Scientist: The target is a DUF982 domain-containing protein from Rhizobium, possibly a single domain of it: MSKRRWEAPVLVICKRTGRMLMVSTTEEALNTLLNAWPVCTGKAFLRALQVCNDVEAGLRTPNEARDSFIAAAREADIPIKIAMTDSLSASELHVTAEDVTQPPLRSP

The starting design is an 80-residue minibinder: SEEAEEEIQRLKREMALEFLKGLREAYKVKDPKERKKLKKKVKKKVKKKQMKLIEKIAKIKGLKSPEEVKKLREEYFKNL

Modelled complex:
């Protein structure tokens, strides 16, 4: 559940060390919020903690945790890099119309 | 100092863990209306503790003036 990989990672720049931290799972996001966050309050920060906890409990999806984590990072003015689902769709748009129109069980 | 910053990080982690613990306890309640009430109580309690944390951080950093404490609040506490 909390270890399920997100569809796309969020890259976070740690202000203390300057290193980039790749956050790909809800568990990693929760650990980042707990151990490496520059602020300790904020509506988006507390919501991200809550949503990450809800994913662990099976009550929300990993994508909801990813969105809440992004919002918390923007609230804290943390530099991030994200990949949007549109960029994956753009890659898949080179896939022909046949693939789009075919049943999902065409190939195992 | 690095010792002071380590203590501040420890206090921040401790407060966030307490918030998560409170949420997990609230989610043990099956009635959605009671669960929502408990979640609101947990959030309110954490916000009070965040205010006390500002005071602790100011003490650790040796900040004395209201202007210094205001800057600390803006650094650590967004949109409160």
């Amino acid at each position: 559940m909390s270890k399920r990989r997100w569809e796309a990672p969020v890259l976070v720049i740690c202000k203390r060390t300057g290193r980039m931290l790749m956050v790909s799972t809800t568990e990693e996001a929760l650990n980042t919020l707990l151990n490496a966050w520059p602020v300790c309050t904020g509506k988006a920060f507390l919501r991200a903690l809550q949503v990450c906890n809800d994913v662990e409990a099976g009550l929300r999806t990993p994508n909801e945790a990813r969105d809440s984590f992004i919002a918390a990072a923007r609230e804290a003015d943390i530099p991030i890099k994200i990949a949007m689902t549109d960029s994956l769709s753009a890659s898949e748009l080179h896939v022909t119309a046949e693939d789009v129109t075919q049943p999902p069980l065409r190939s195992p | 100092s690095e010792e002071a910053e380590e203590e501040i990080q420890r206090l921040k982690r401790e407060m966030a863990l307490e918030f998560l613990k409170g949420l997990r306890e609230a989610y043990k309640v099956k009635d959605p209306k009671e669960r929502k009430k408990l979640k609101k109580k947990v959030k309110k309690k954490v916000k009070k503790k965040q205010m006390k944390l500002i005071e602790k951080i100011a003490k650790i950093k040796g900040l004395k003036s209201p202007e210094e404490v205001k800057k600390l609040r803006e650094e650590y506490f967004k949109n409160l």

Where do they meet?

Colleague: The binder's first helix lies along a helical target surface, with hydrophobic L34, L46 and L49 beside polar N53, D54 and E56. Its other two helices and tail gather around the target loop holding C40 and T41. All structures and binding effects here are computed estimates that experiments would have to confirm.

Scientist: Suppose A16L goes into the binder. What happens to binding?

Colleague: It probably weakens greatly. A16, in the first helix, only grazes target L34 and L49, and with leucine the binder has no reliable placement. The gap may be too tight for a larger side chain.

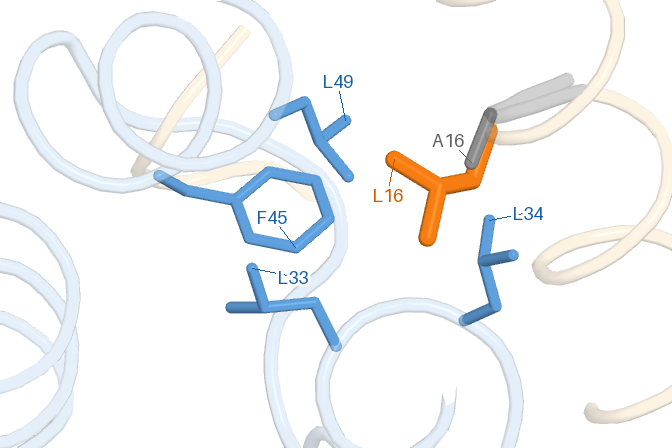
A16L laid onto the baseline pose, with the old side chain gray, the new one orange and target L33, L34, F45 and L49 blue. Here and below, any dashes link polar atoms that lie close in one sampled model; the discussion ignores those that don't recur across predictions.

Scientist: Does the binder change Q50K improve recognition of the target?

Colleague: No, predicted recognition is far worse. Binder Q50, in the second helix, hydrogen-bonds to the backbone of target C40 and rests against T41. The variant finds no convincing pose, perhaps because lysine cannot reproduce the neutral amide's fit against that loop.

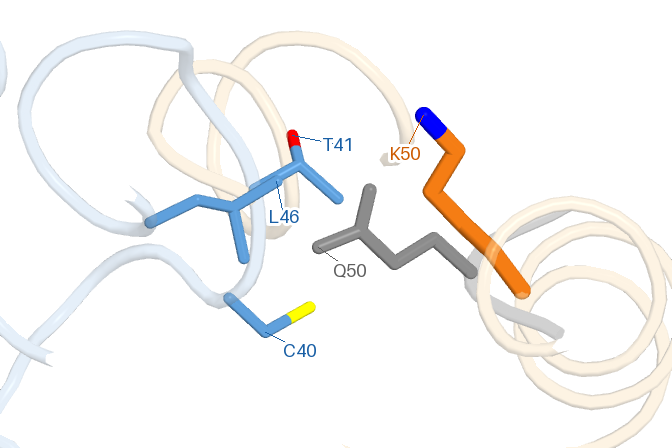
Q50K laid onto the baseline pose, beside target C40, T41 and L46.

Scientist: How does Q50F look at the same position?

Colleague: Poor; modelled binding deteriorates, and the placement is uncertain. Phenylalanine's ring cannot donate the hydrogen bond to target C40. Together with lysine, it suggests that glutamine's shape and polarity both matter here.

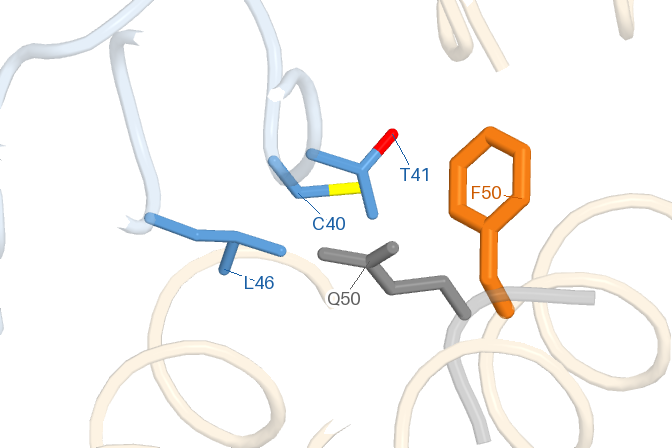
Q50F beside target C40, T41 and L46.

Scientist: Would you label L80N a gain, a loss or neutral?

Colleague: Neutral in the prediction, so the baseline keeps leucine. At the binder's end, L80 only brushes target T41, and asparagine likewise brushes T41 and G42. Elsewhere, binder Q50 gains packing against target C40, while binder Y76 loses its backbone bond and F77 its packing there.

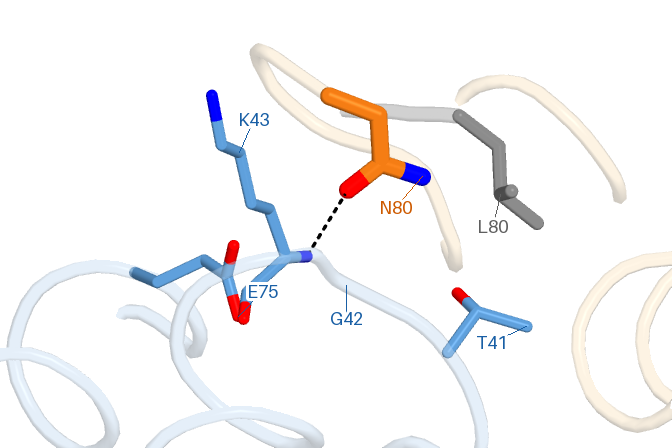
L80N near target T41, G42, K43 and E75.

Scientist: If the binder carries Y27F, what happens?

Colleague: Binding probably weakens. Y27, in the first helix, lies against target D54 and L59 and hydrogen-bonds to D54. Without the hydroxyl, no dependable pose emerges, so this position may prefer a side chain with a polar tip.

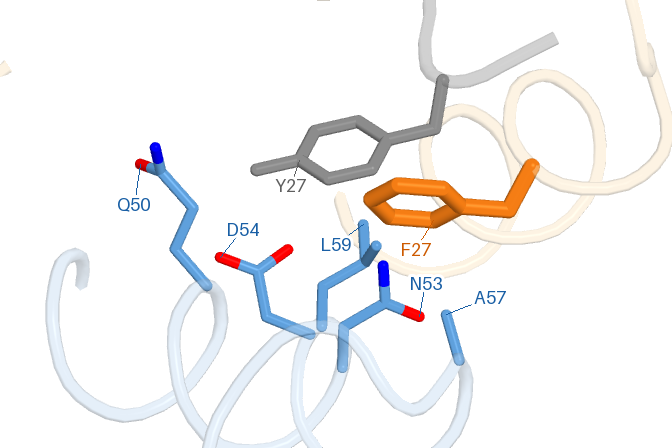
Y27F with target Q50, N53, D54, A57 and L59.

Scientist: Does K78E confer better recognition?

Colleague: No, it is predicted to worsen. K78, in the binder's tail, touches target E75 and forms a salt bridge with D77. Glutamate would put a negative charge beside both acids, and repulsion may explain why the pose becomes doubtful.

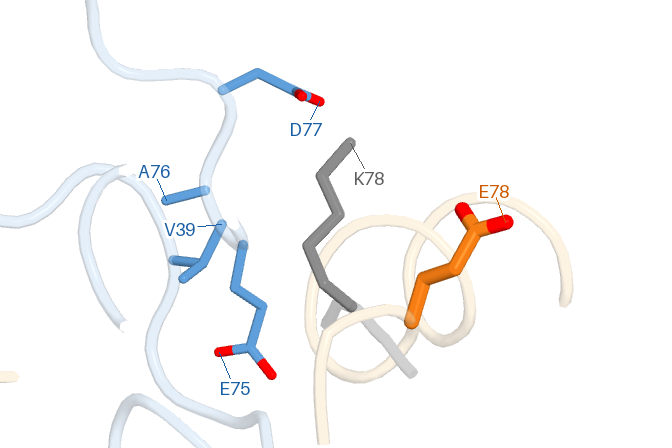
K78E laid onto the baseline pose, near target V39, E75, A76 and D77.

Scientist: How does Y76W look for binding?

Colleague: Unfavorable; computed binding declines. Y76, in the third helix, makes a backbone-to-backbone hydrogen bond with target C40. Tryptophan could in principle keep that bond, yet the variant has no clear placement. The contacts don't explain this result.

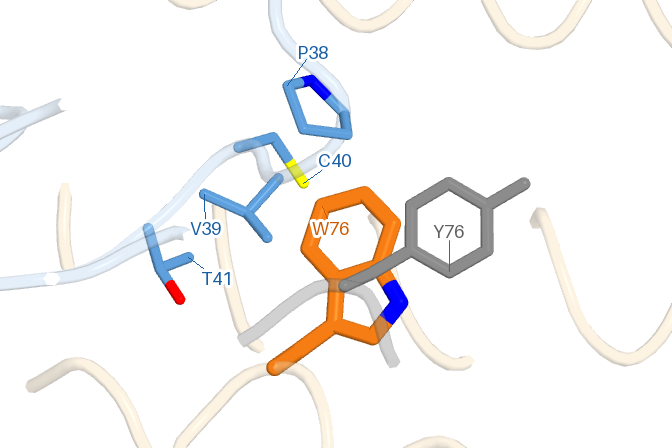
Y76W laid onto the baseline pose, near target P38, V39, C40 and T41.

Scientist: Is K12R a gain, a loss or neutral?

Colleague: A predicted gain, and it becomes the baseline. K12, in the first helix, hydrogen-bonds to the backbone of target W37 and touches C40. Arginine bonds to the backbones of target L33, L34 and W37 while lying against W37, V39 and T41. Its broad guanidinium group can reach several carbonyls at once, which plausibly suits this spot where a target helix ends. Elsewhere, binder I8 and Y76 pick up target V39, and binder A16 meets target F45, although Y76's backbone bond and F77's packing with target C40 are lost.

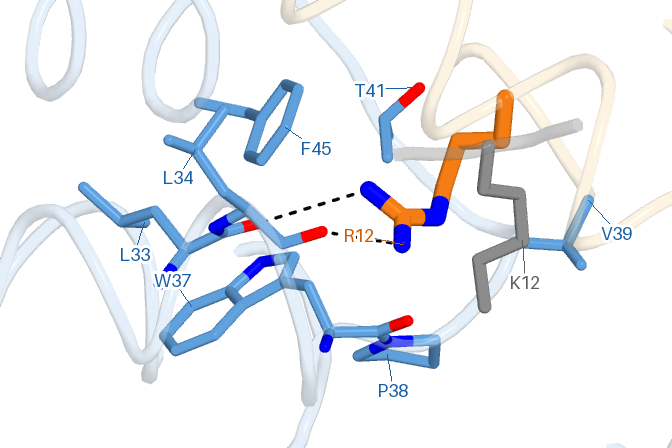
K12R among target L33, L34, W37, P38, V39, T41 and F45.

Scientist: Suppose L20F is added to that baseline. What happens?

Colleague: Binding likely falls sharply. L20, in the first helix, nestles among target L30, L34, L49 and N53. The variant has no trustworthy pose, suggesting that a rigid ring is too bulky for a hollow that accommodates leucine.

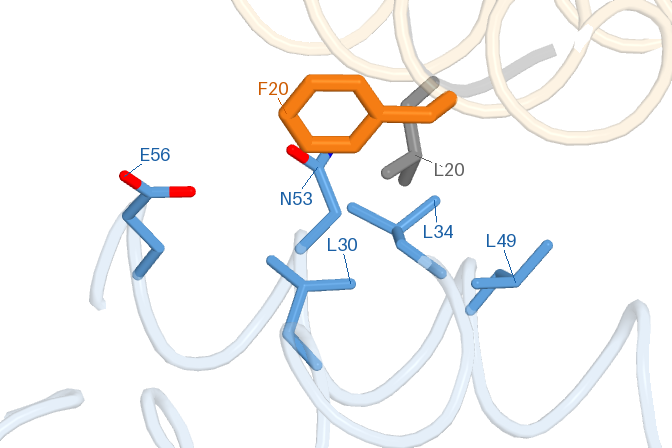
L20F laid onto the baseline pose, among target L30, L34, L49, N53 and E56.

Scientist: Does V46E improve recognition?

Colleague: No, modelled recognition is much worse, with no settled placement. Binder V46, in the second helix, sits against target L46. Glutamate would press a charge onto that nonpolar side chain, probably shedding water with nothing to compensate.

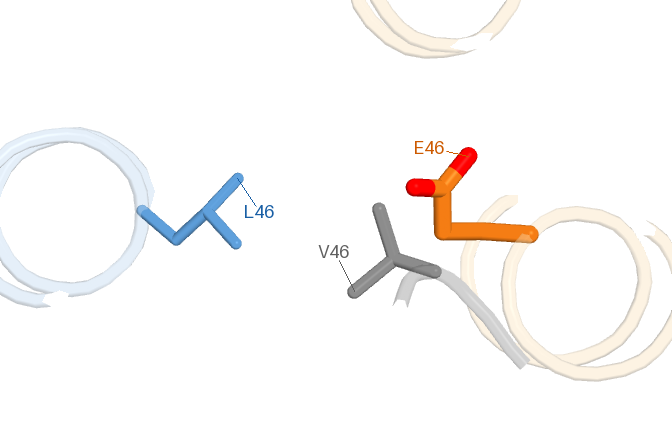
V46E beside target L46.

Scientist: How does R13L look?

Colleague: Very poor; expected binding drops steeply. In this baseline, R13 of the first helix leans on target L34. Leucine might seem a natural partner for it, but the pose becomes unreliable, so that contact alone doesn't explain the loss.

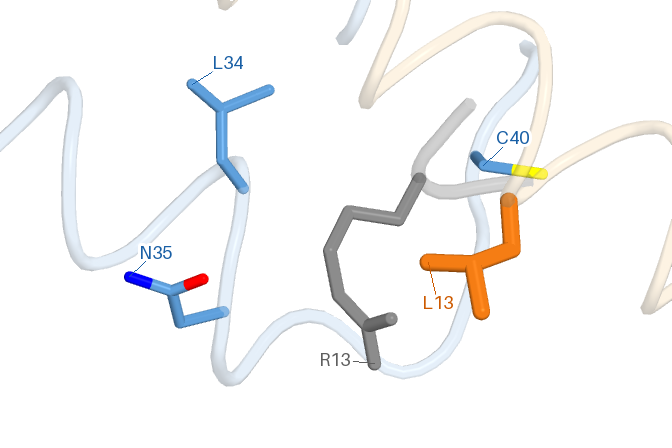
R13L near target L34, N35 and C40.

Scientist: Label L23Q for binding: gain, loss or neutral?

Colleague: A large predicted loss. L23, in the first helix, rests against target Q50, and the variant lacks a convincing pose. Even opposite a polar residue, leucine may offer snug nonpolar packing that glutamine cannot match.

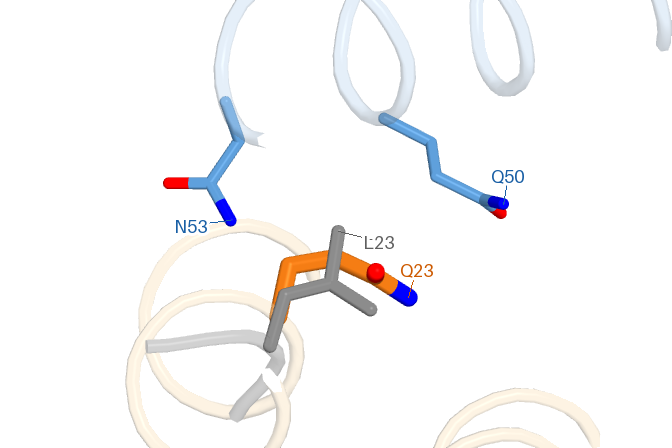
L23Q laid onto the baseline pose, beside target Q50 and N53.

Scientist: Suppose Y27R is introduced. What happens to binding?

Colleague: It likely improves, and the change joins K12R in the baseline. Tyrosine here contacts target N53, D54 and L59 and hydrogen-bonds to D54, whereas arginine lies against A57. The D54 bond is therefore dispensable, and the contacts alone don't explain the gain. A positive charge near target D54 and E56 may help, and the polar tip fits the lesson of Y27F.

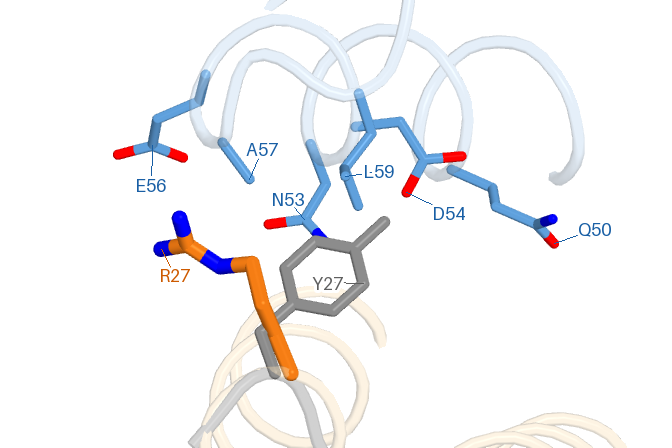
Y27R with target Q50, N53, D54, E56, A57 and L59.

Scientist: Does F19Y confer improved recognition?

Colleague: Yes, predicted recognition improves, and the baseline takes this change too. Both rings reach from the first helix to target L46 and L49, and the hydroxyl has no evident partner. Binder R12 shifts its packing from target T41 to C40, binder K43 meets target L46, and binder Q50 settles against target T41. Meanwhile, binder I8 and A16 lose target V39 and F45, respectively. The benefit may come from this reseating.

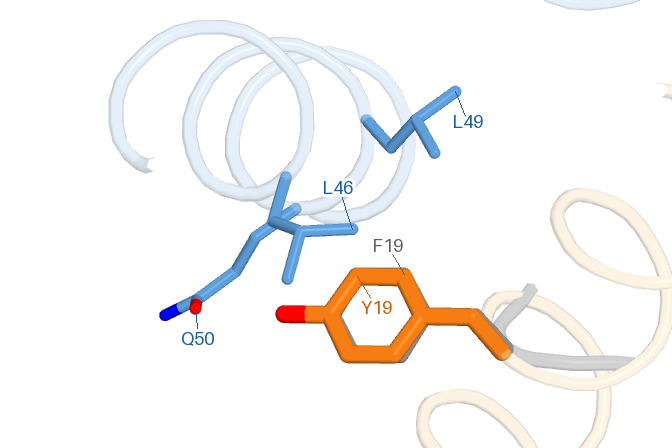
F19Y beside target L46, L49 and Q50.

Scientist: How does R27P look for binding?

Colleague: Very poor; computed binding deteriorates badly. In the current baseline, R27 hydrogen-bonds to target N53 and touches A57. Proline holds no lasting contact, and other interactions shuffle, with binder Q50 losing a hydrogen bond to target T41. Proline lacks both arginine's reach and a backbone amide hydrogen, so it may also distort the helix.

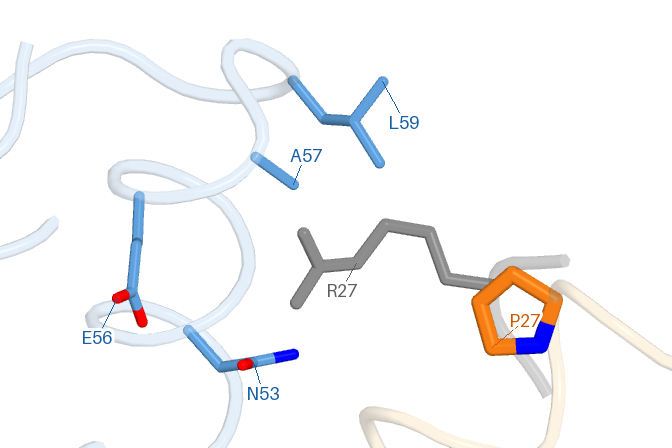
R27P near target N53, E56, A57 and L59.

Scientist: Gain, loss or neutral for R13W?

Colleague: A heavy loss is predicted, with no dependable pose. Binder R13 now hydrogen-bonds to target N35. Since leucine and tryptophan both fare badly, this position seems to favor a long, flexible, charged side chain over hydrophobic bulk.

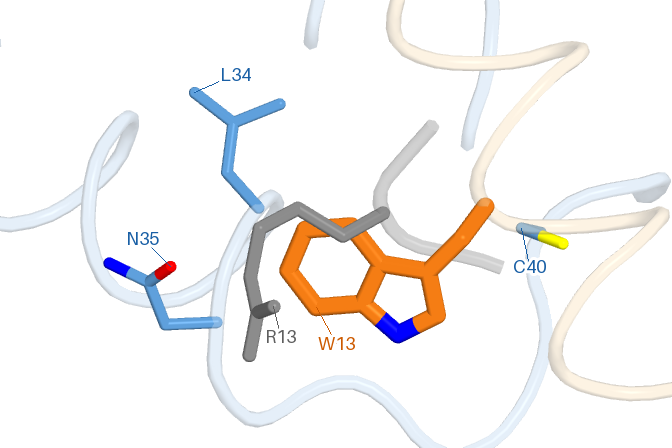
R13W near target L34, N35 and C40.

Scientist: Suppose the binder takes F77L. What happens?

Colleague: Binding probably weakens a great deal. F77, in the tail, covers target C40 and T41, while leucine makes no persistent contact. Binder Y76 gains a contact with target T41 but loses its backbone bond to C40. Binder Q50 loses its bond to target T41, and binder K43 leaves target L46. The ring may brace this whole region.

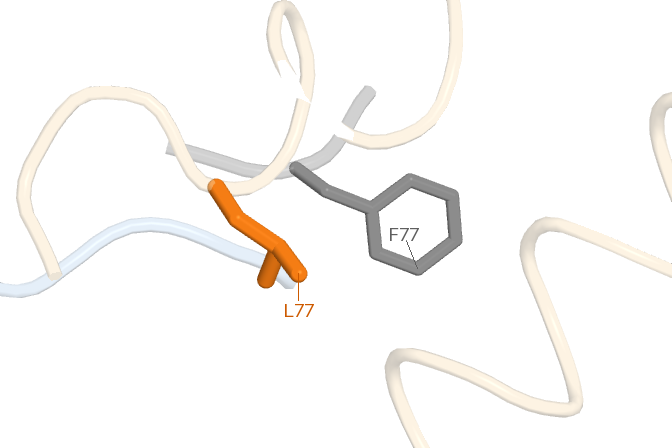
F77L with the baseline binder laid onto the new pose, and no target residue close enough to draw.

Scientist: Which design comes out best across the trials?

Colleague: The one carrying K12R, F19Y and Y27R. It is predicted to bind far better than the start, with a confidently modelled interface: SEEAEEEIQRLRREMALEYLKGLREARKVKDPKERKKLKKKVKKKVKKKQMKLIEKIAKIKGLKSPEEVKKLREEYFKNL

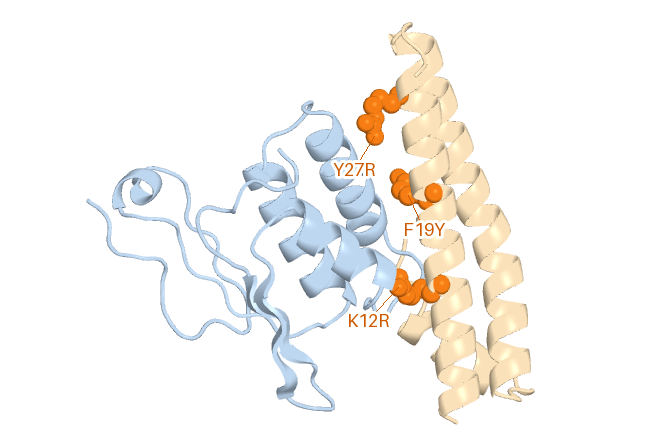
The whole final complex, with the target pale blue, the binder pale orange and the side chains changed by K12R, F19Y and Y27R as orange spheres.

Scientist: So what does this target want from a binder?

Colleague: The predictions favor a first helix with a closely fitted, largely nonpolar middle: small A16, aromatic Y19, and leucines at 17, 20 and 23, facing target L34, L46, L49 and Q50. Arginines flank it. Binder R12 bonds to the target's backbone and R13 to its N35, while R24 and R27 reach target N53, with R24 also pairing with target E56.

Around the target's C40 and T41 loop, they favor binder Q50, Y76 and F77, with positive K78 facing target D77. Binder position 80 tolerates asparagine.

They argue against extra bulk at binder positions 16, 20 and 76, hydrophobic replacements at 13, glutamine at 23, phenylalanine or proline at 27, lysine or phenylalanine at 50, negative charge at 46 or 78, and trading the ring at 77 for leucine.